User: The target is prophage minor tail protein Z (GPZ) from Anaerotruncus colihominis.

Target sequence: MSSKTIKMQIRSYRKLIGDLRAIDERTAKAIKATVKDIKARAPSWISKAVVGVYNINKSEVTPASSSARRPQKKAASVRVSGETIDSIAITYMGRRLTPTHFDMKPKQRPWRSTKDERGRTVKRAKPYTVTAEIKGQRKGLGADVFLASSKGTGEIPFQRIGSGRTPIKAIKTLSVPQMLKNVQVEETIQGKLNEGLEERFNHHMSRQLGINIK

Starting minibinder: QPLFFNEVEEEEYDEEDEDGGKYRYYAYTIRIFFDSKSDKKLMLKFYKRAFENGDISEEEYLEAKKLIEANQ

Reply: Every structure and outcome here is a computed prediction, not a laboratory measurement.

User: What does L42F do to the binder?

Reply: Predicted binding is essentially unchanged. L42, in the binder's first helix, rests against target F201. The larger phenylalanine keeps that contact and also reaches L197, while the binder settles somewhat differently. This hydrophobic patch seems to accept either side chain. The starting design remains the reference, the best so far against which each mutant is compared.

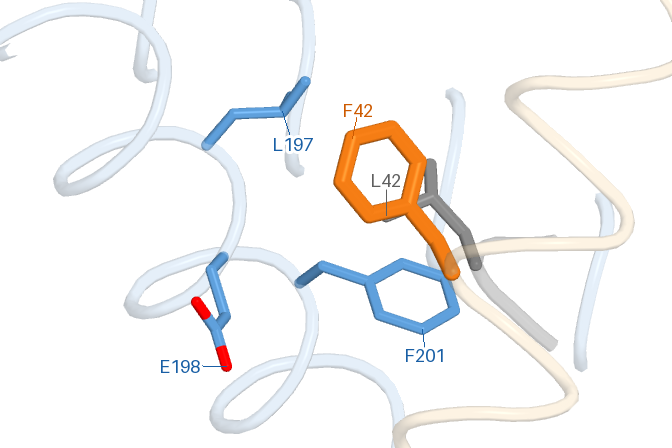
L42F beside target L197, E198 and F201, with the old side chain gray, the new one orange and target residues blue. The close-ups each come from a single predicted structure, whose polar contacts are dashed; some don't hold up in repeat predictions, and the text doesn't count them.

User: And F46Q, a turn along that helix?

Reply: It is predicted to bind about as well as the reference. F46 lies across target N202, M205, S206, L209 and I211. Glutamine keeps M205, touches I213 and hydrogen-bonds to N202, and the binder moves on the target. Polar bonding may roughly offset the lost packing. The reference keeps F46.

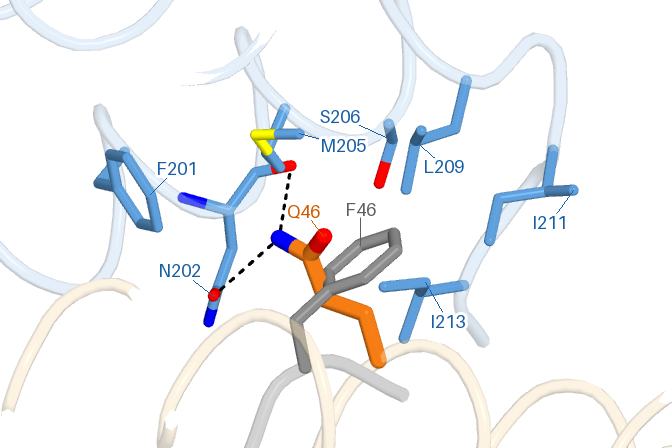
F46Q with target F201, N202, M205, S206, L209 and I211.

User: How about I68Y?

Reply: The prediction hardly moves. I68, in the binder's second helix, only grazes target I23. Tyrosine hydrogen-bonds to target D24, but binder N71 loses its own bond to that residue, so one partner may simply replace another. The substitution is not kept.

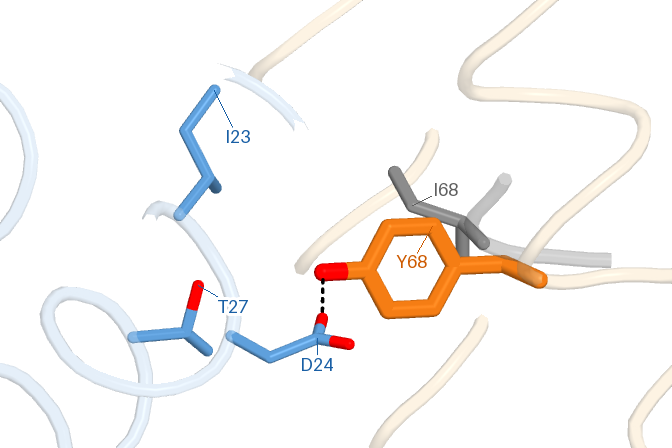
I68Y near target I23, D24 and T27.

User: What happens with F4L+V8F+A27S?

Reply: This mutant is predicted to bind better and becomes the reference. In the binder's first strand, F4 lies against target L193, N194 and L197, whereas leucine meets Q190. V8 only brushes target E186, but phenylalanine reaches P177, Q178 and K181, whose ring and aliphatic carbons suit an aromatic neighbor. Position 27, in the second strand, stays in light contact. Binder E18 also gains salt bridges to target R95 and K172. The new packing of F8 is a plausible contributor, but no substitution can be credited alone.

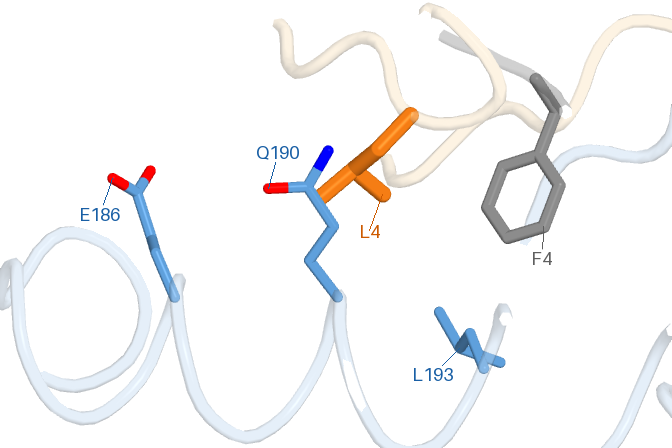
F4L with target E186, Q190 and L193, the old binder overlaid on the new pose.

User: What if that serine changes again, with S27V?

Reply: No real difference is predicted. Serine skims target T91, Y92, M93 and P177, while valine sits more firmly against M93. Valine generally suits strands, but this position seems to contribute little through its side chain. S27 stays.

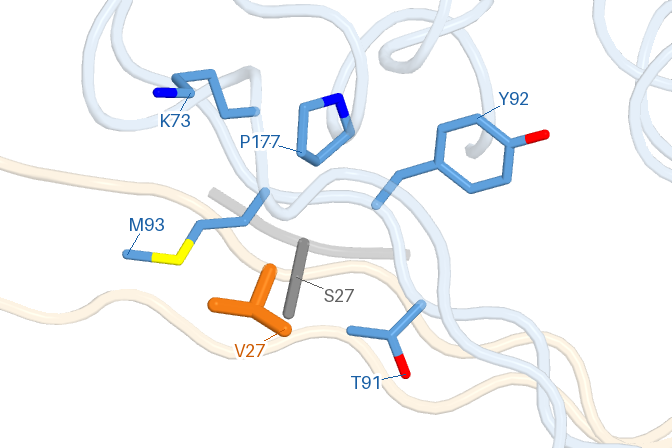
S27V beside target T91, Y92, M93 and P177.

User: What about L3F+Y23T+F34Y?

Reply: Predicted binding stays level, and the reference is unchanged. Binder position 3 goes from no steady contact to grazing target Q190, and threonine at 23 touches target R95 as tyrosine does. In the loop after the second strand, F34 contacts target V35, I88 and L197 and forms a backbone hydrogen bond with D86; tyrosine contacts I85 and L197 without that bond. The set is tolerated, though opposing effects could be hidden.

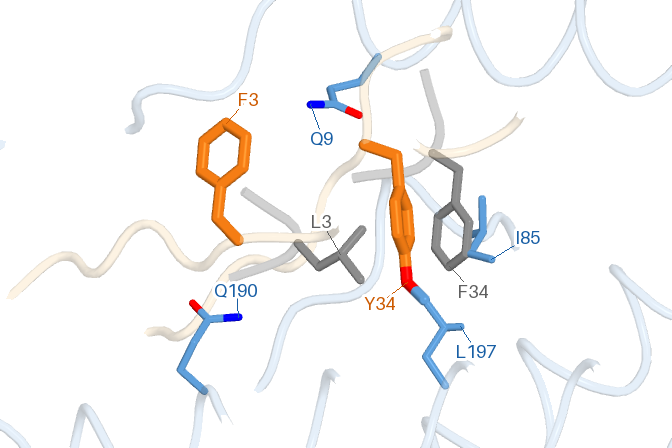
F34Y and L3F with target Q9, I85, Q190 and L197, the old binder overlaid on the new pose.

User: Does Y25W change anything?

Reply: Not appreciably, in the prediction. Y25, on the binder's second strand, lies against target R70, P71 and M93. Tryptophan keeps R70 and M93 and exchanges P71 for G94. Either aromatic ring appears to cover this surface adequately, and Y25 stays.

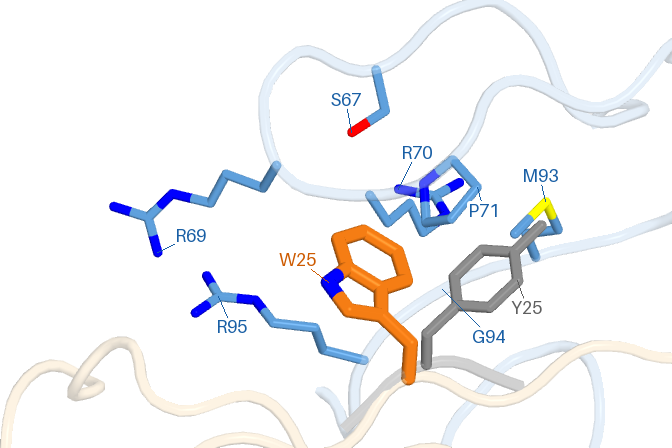
Y25W among target R70, P71, M93, G94 and R95.

User: What does D55S do?

Reply: Better binding is predicted, so S55 joins the reference. D55, in the loop between the binder's helices, rests against target I211. Serine instead hydrogen-bonds to the backbone of target N212, as binder N53 now does too, while binder I56 takes up the contact with I211. A small neutral residue may fit beside this hydrophobic part of the target's tail more easily than a charged one.

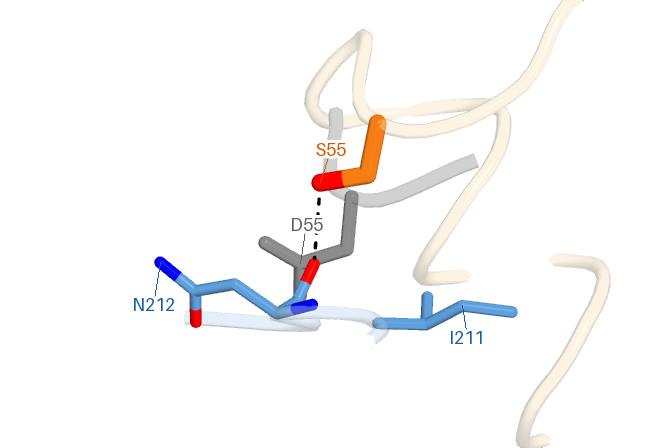
D55S with target I211 and N212, the old binder overlaid on the new pose.

User: And F46N?

Reply: It is predicted to bind much better, and it becomes the reference. Here F46 spreads over target N202, M205, S206, I211 and I213. Asparagine keeps M205 and hydrogen-bonds to N202. Elsewhere, binder Q1 and P2 gain contact with target N194, and P2 with L193. Glutamine also bonds to N202 without a predicted gain, so that bond alone is no explanation. The shorter amide may let the helix seat better, although F46Q is made in an earlier reference, which clouds the comparison.

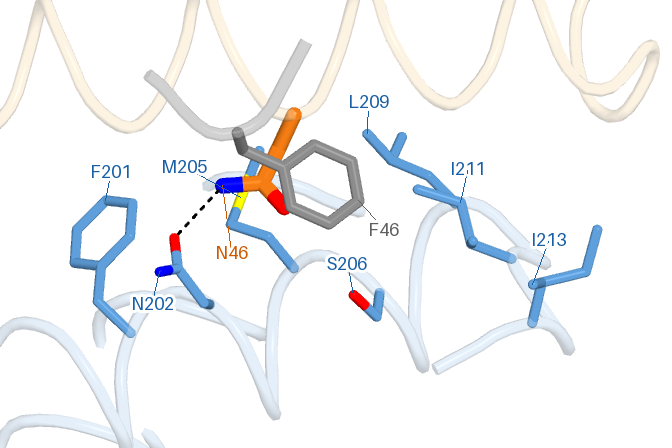
F46N with target F201, N202, M205, S206, I211 and I213.

User: How does I32L fare?

Reply: Predicted binding is far worse, so I32 stays. This second-strand residue pairs its backbone with target I88 and nestles among I38, I88 and L193. Leucine preserves the pairing but loses I38, and the contacts of binder Q1 with target N194 and of P2 with L193 disappear. The two side chains are equally large, so the site probably prefers the shape of isoleucine, whose beta branch also favors a strand.

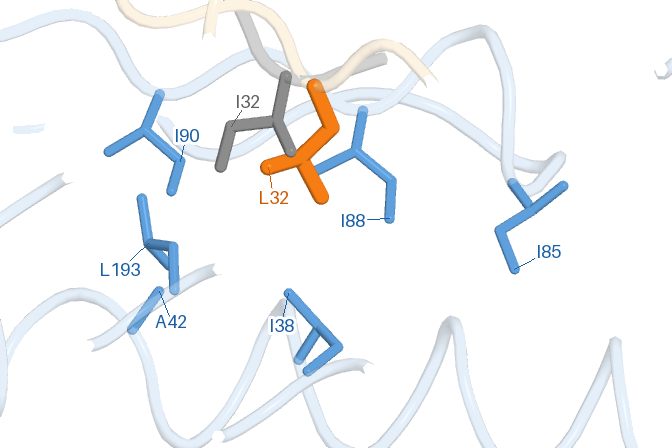
I32L among target I38, A42, I85, I88, I90 and L193.

User: What about Y13F in the binder?

Reply: The predicted effect is negligible. Neither residue at this first-strand position makes steady contact with the target, so removing the hydroxyl presumably leaves the interface alone. It is not carried forward.

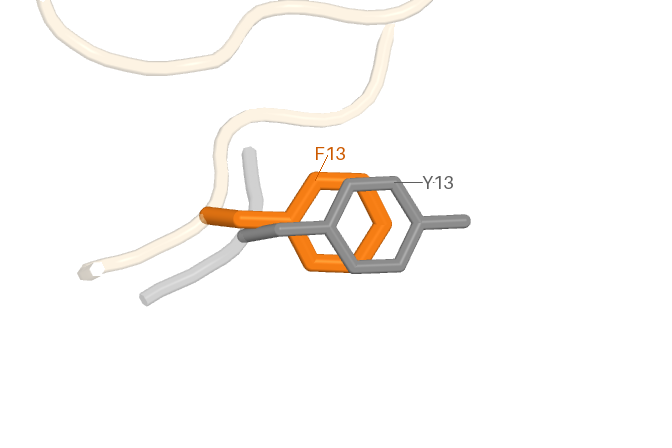
Y13F, with no target residue close enough to be drawn.

User: And L67R?

Reply: This mutant is predicted to bind much worse and is set aside. L67, on the binder's second helix, lies against target D19, L20 and I23. Arginine gives up that packing for a hydrogen bond to the I23 backbone, and more distant contacts go too, including binder I32 with target I38. A long, charged side chain is probably a poor cover for this largely hydrophobic patch.

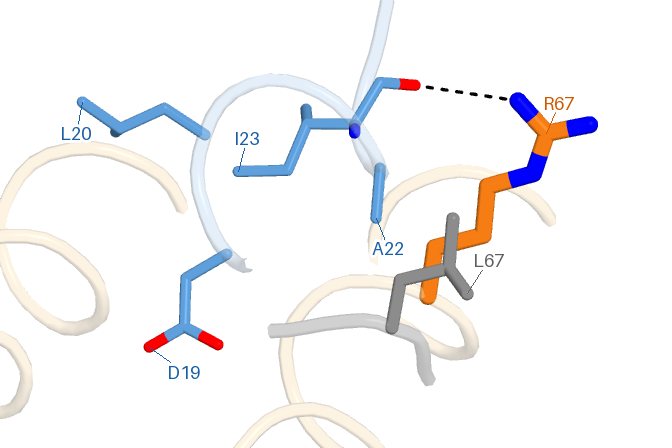
L67R beside target D19, L20, A22 and I23.

User: What does Y25W do in the current reference?

Reply: Again, predicted binding is about the same. Tyrosine now contacts target M93, and tryptophan adds G94. The larger ring seems to offer no advantage in either background, so Y25 remains.

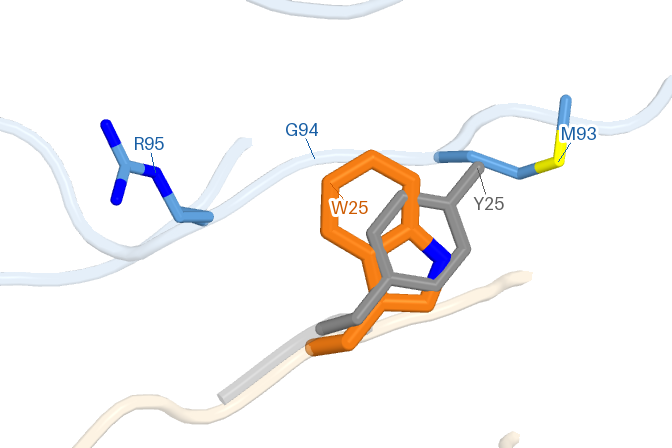
Y25W beside target M93, G94 and R95.

User: What about N6L+Y25W+I32L?

Reply: The prediction is much worse binding, and the reference holds. Binder N6, in the first strand, only grazes target E186, whereas leucine reaches I189, Q190 and L193. Position 25 moves from target M93 to R70. L32 keeps its pairing and contact with target I88 but loses I38 and L193. Since I32L alone causes a large predicted loss and Y25W alone does not, I32L is the likeliest cause. The added packing of L6 does not rescue the mutant.

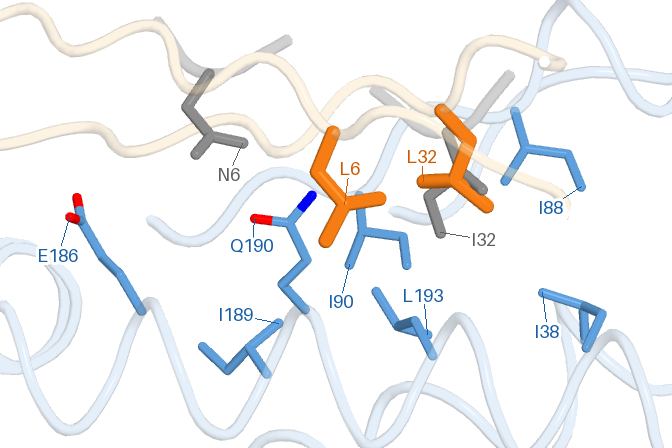
I32L and N6L with target I38, I88, I90, I189, Q190 and L193.

User: And N6L+Y23R+R49K?

Reply: Together they are predicted to bind far worse, so none is kept. This time L6 merely brushes target E186, as asparagine does, and K49 touches target I211, as arginine does. At binder position 23, on the second strand, arginine puts a positive charge beside target R95, and binder E18 loses its salt bridge to R95. Repulsion is a reasonable suspect, but Y23R is not isolated, and N6L appears in the previous mutant too.

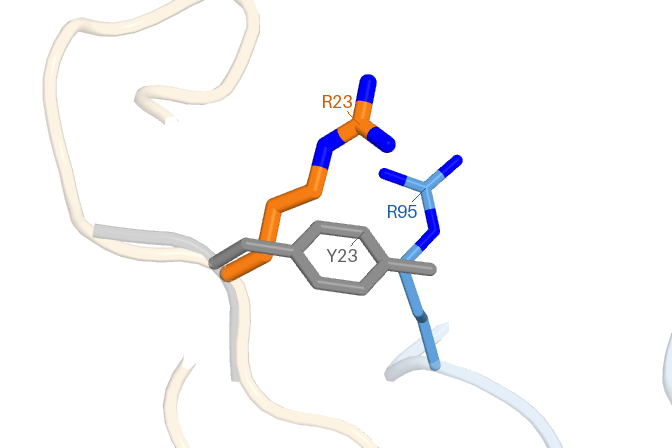
Y23R next to target R95.

User: What does S36G do?

Reply: A large drop in binding is predicted, and S36 stays. Near the start of the binder's first helix, serine hydrogen-bonds to target Q9 through both side chain and backbone, and rests against target Y13. Glycine loses the bonds and scarcely reaches Y13, while binder F33 parts from target I6. Losing the hydroxyl and adding flexibility probably loosens the hold on the target's N-terminal helix.

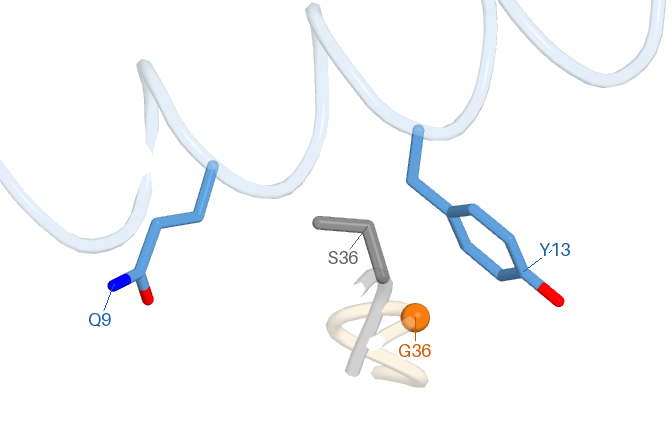
S36G with target Q9 and Y13.

User: How about Y28R+F33N+F34L?

Reply: This mutant is predicted to bind much worse, leaving the reference in place. On the binder's second strand, R28 retains tyrosine's backbone pairing with target Y92 and its contacts with P177, L180 and K181. It forms a salt bridge instead of a hydrogen bond with E186 and loses the bond to the L180 backbone. Binder F33 contacts target I6, I10 and D86, while asparagine only skims D86. Binder F34 sits among target Y13, T34, V35, I38, I85 and L197; leucine touches I17 and I85, and the binder repositions. Lost aromatic packing is a likely explanation, though the individual effects cannot be separated.

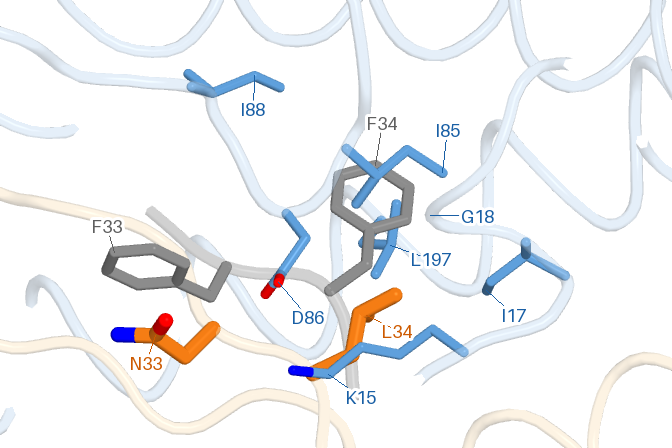
F34L and F33N with target I17, I85, D86, I88 and L197.

User: Which design is best overall, and what does this target want from a binder?

Reply: The best carries F4L+V8F+A27S+F46N+D55S. It is predicted to bind far better than the start, with a confidently modelled interface.

Final sequence: QPLLFNEFEEEEYDEEDEDGGKYRYYSYTIRIFFDSKSDKKLMLKNYKRAFENGSISEEEYLEAKKLIEANQ

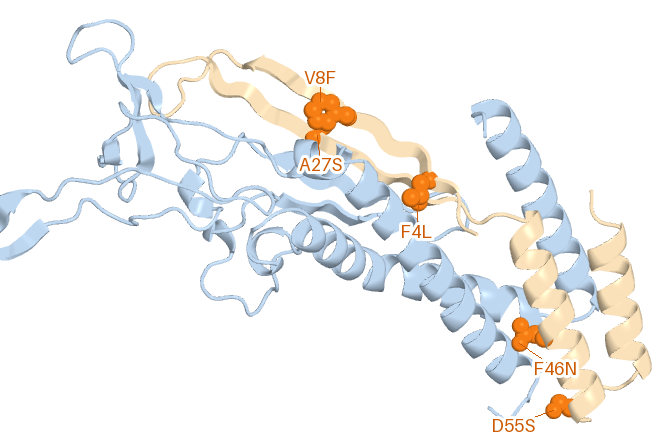
The final complex, with the target pale blue, the binder pale orange and side chains that differ from the start as orange spheres.

The predictions favor a binder strand that pairs through Y26, Y28, I30 and I32 with target G94, Y92, I90 and I88. Isoleucine is preferred at 32, facing target I38 and L193. Aromatic residues at binder 8, 26 and 28 cover the region around target P177, and F33 and F34 meet hydrophobic residues including target I6, I10, V35 and L197, although none of these rings is tested alone.

On the binder's helices and their connecting loop, the predictions favor small polar residues where a partner is available: S36 for target Q9, N46 for N202 and S55 for the backbone of the tail. They favor a hydrophobic L67 against target L20 and I23. Binder positions 13, 25, 27, 42 and 68 tolerate the alternatives tried, with no predicted gain.

The substitutions to avoid, by these predictions, are leucine at 32, glycine at 36 and arginine at 67. With less certainty, they also argue against placing a positive charge beside target R95 or removing the aromatic rings at binder 28, 33 and 34 together.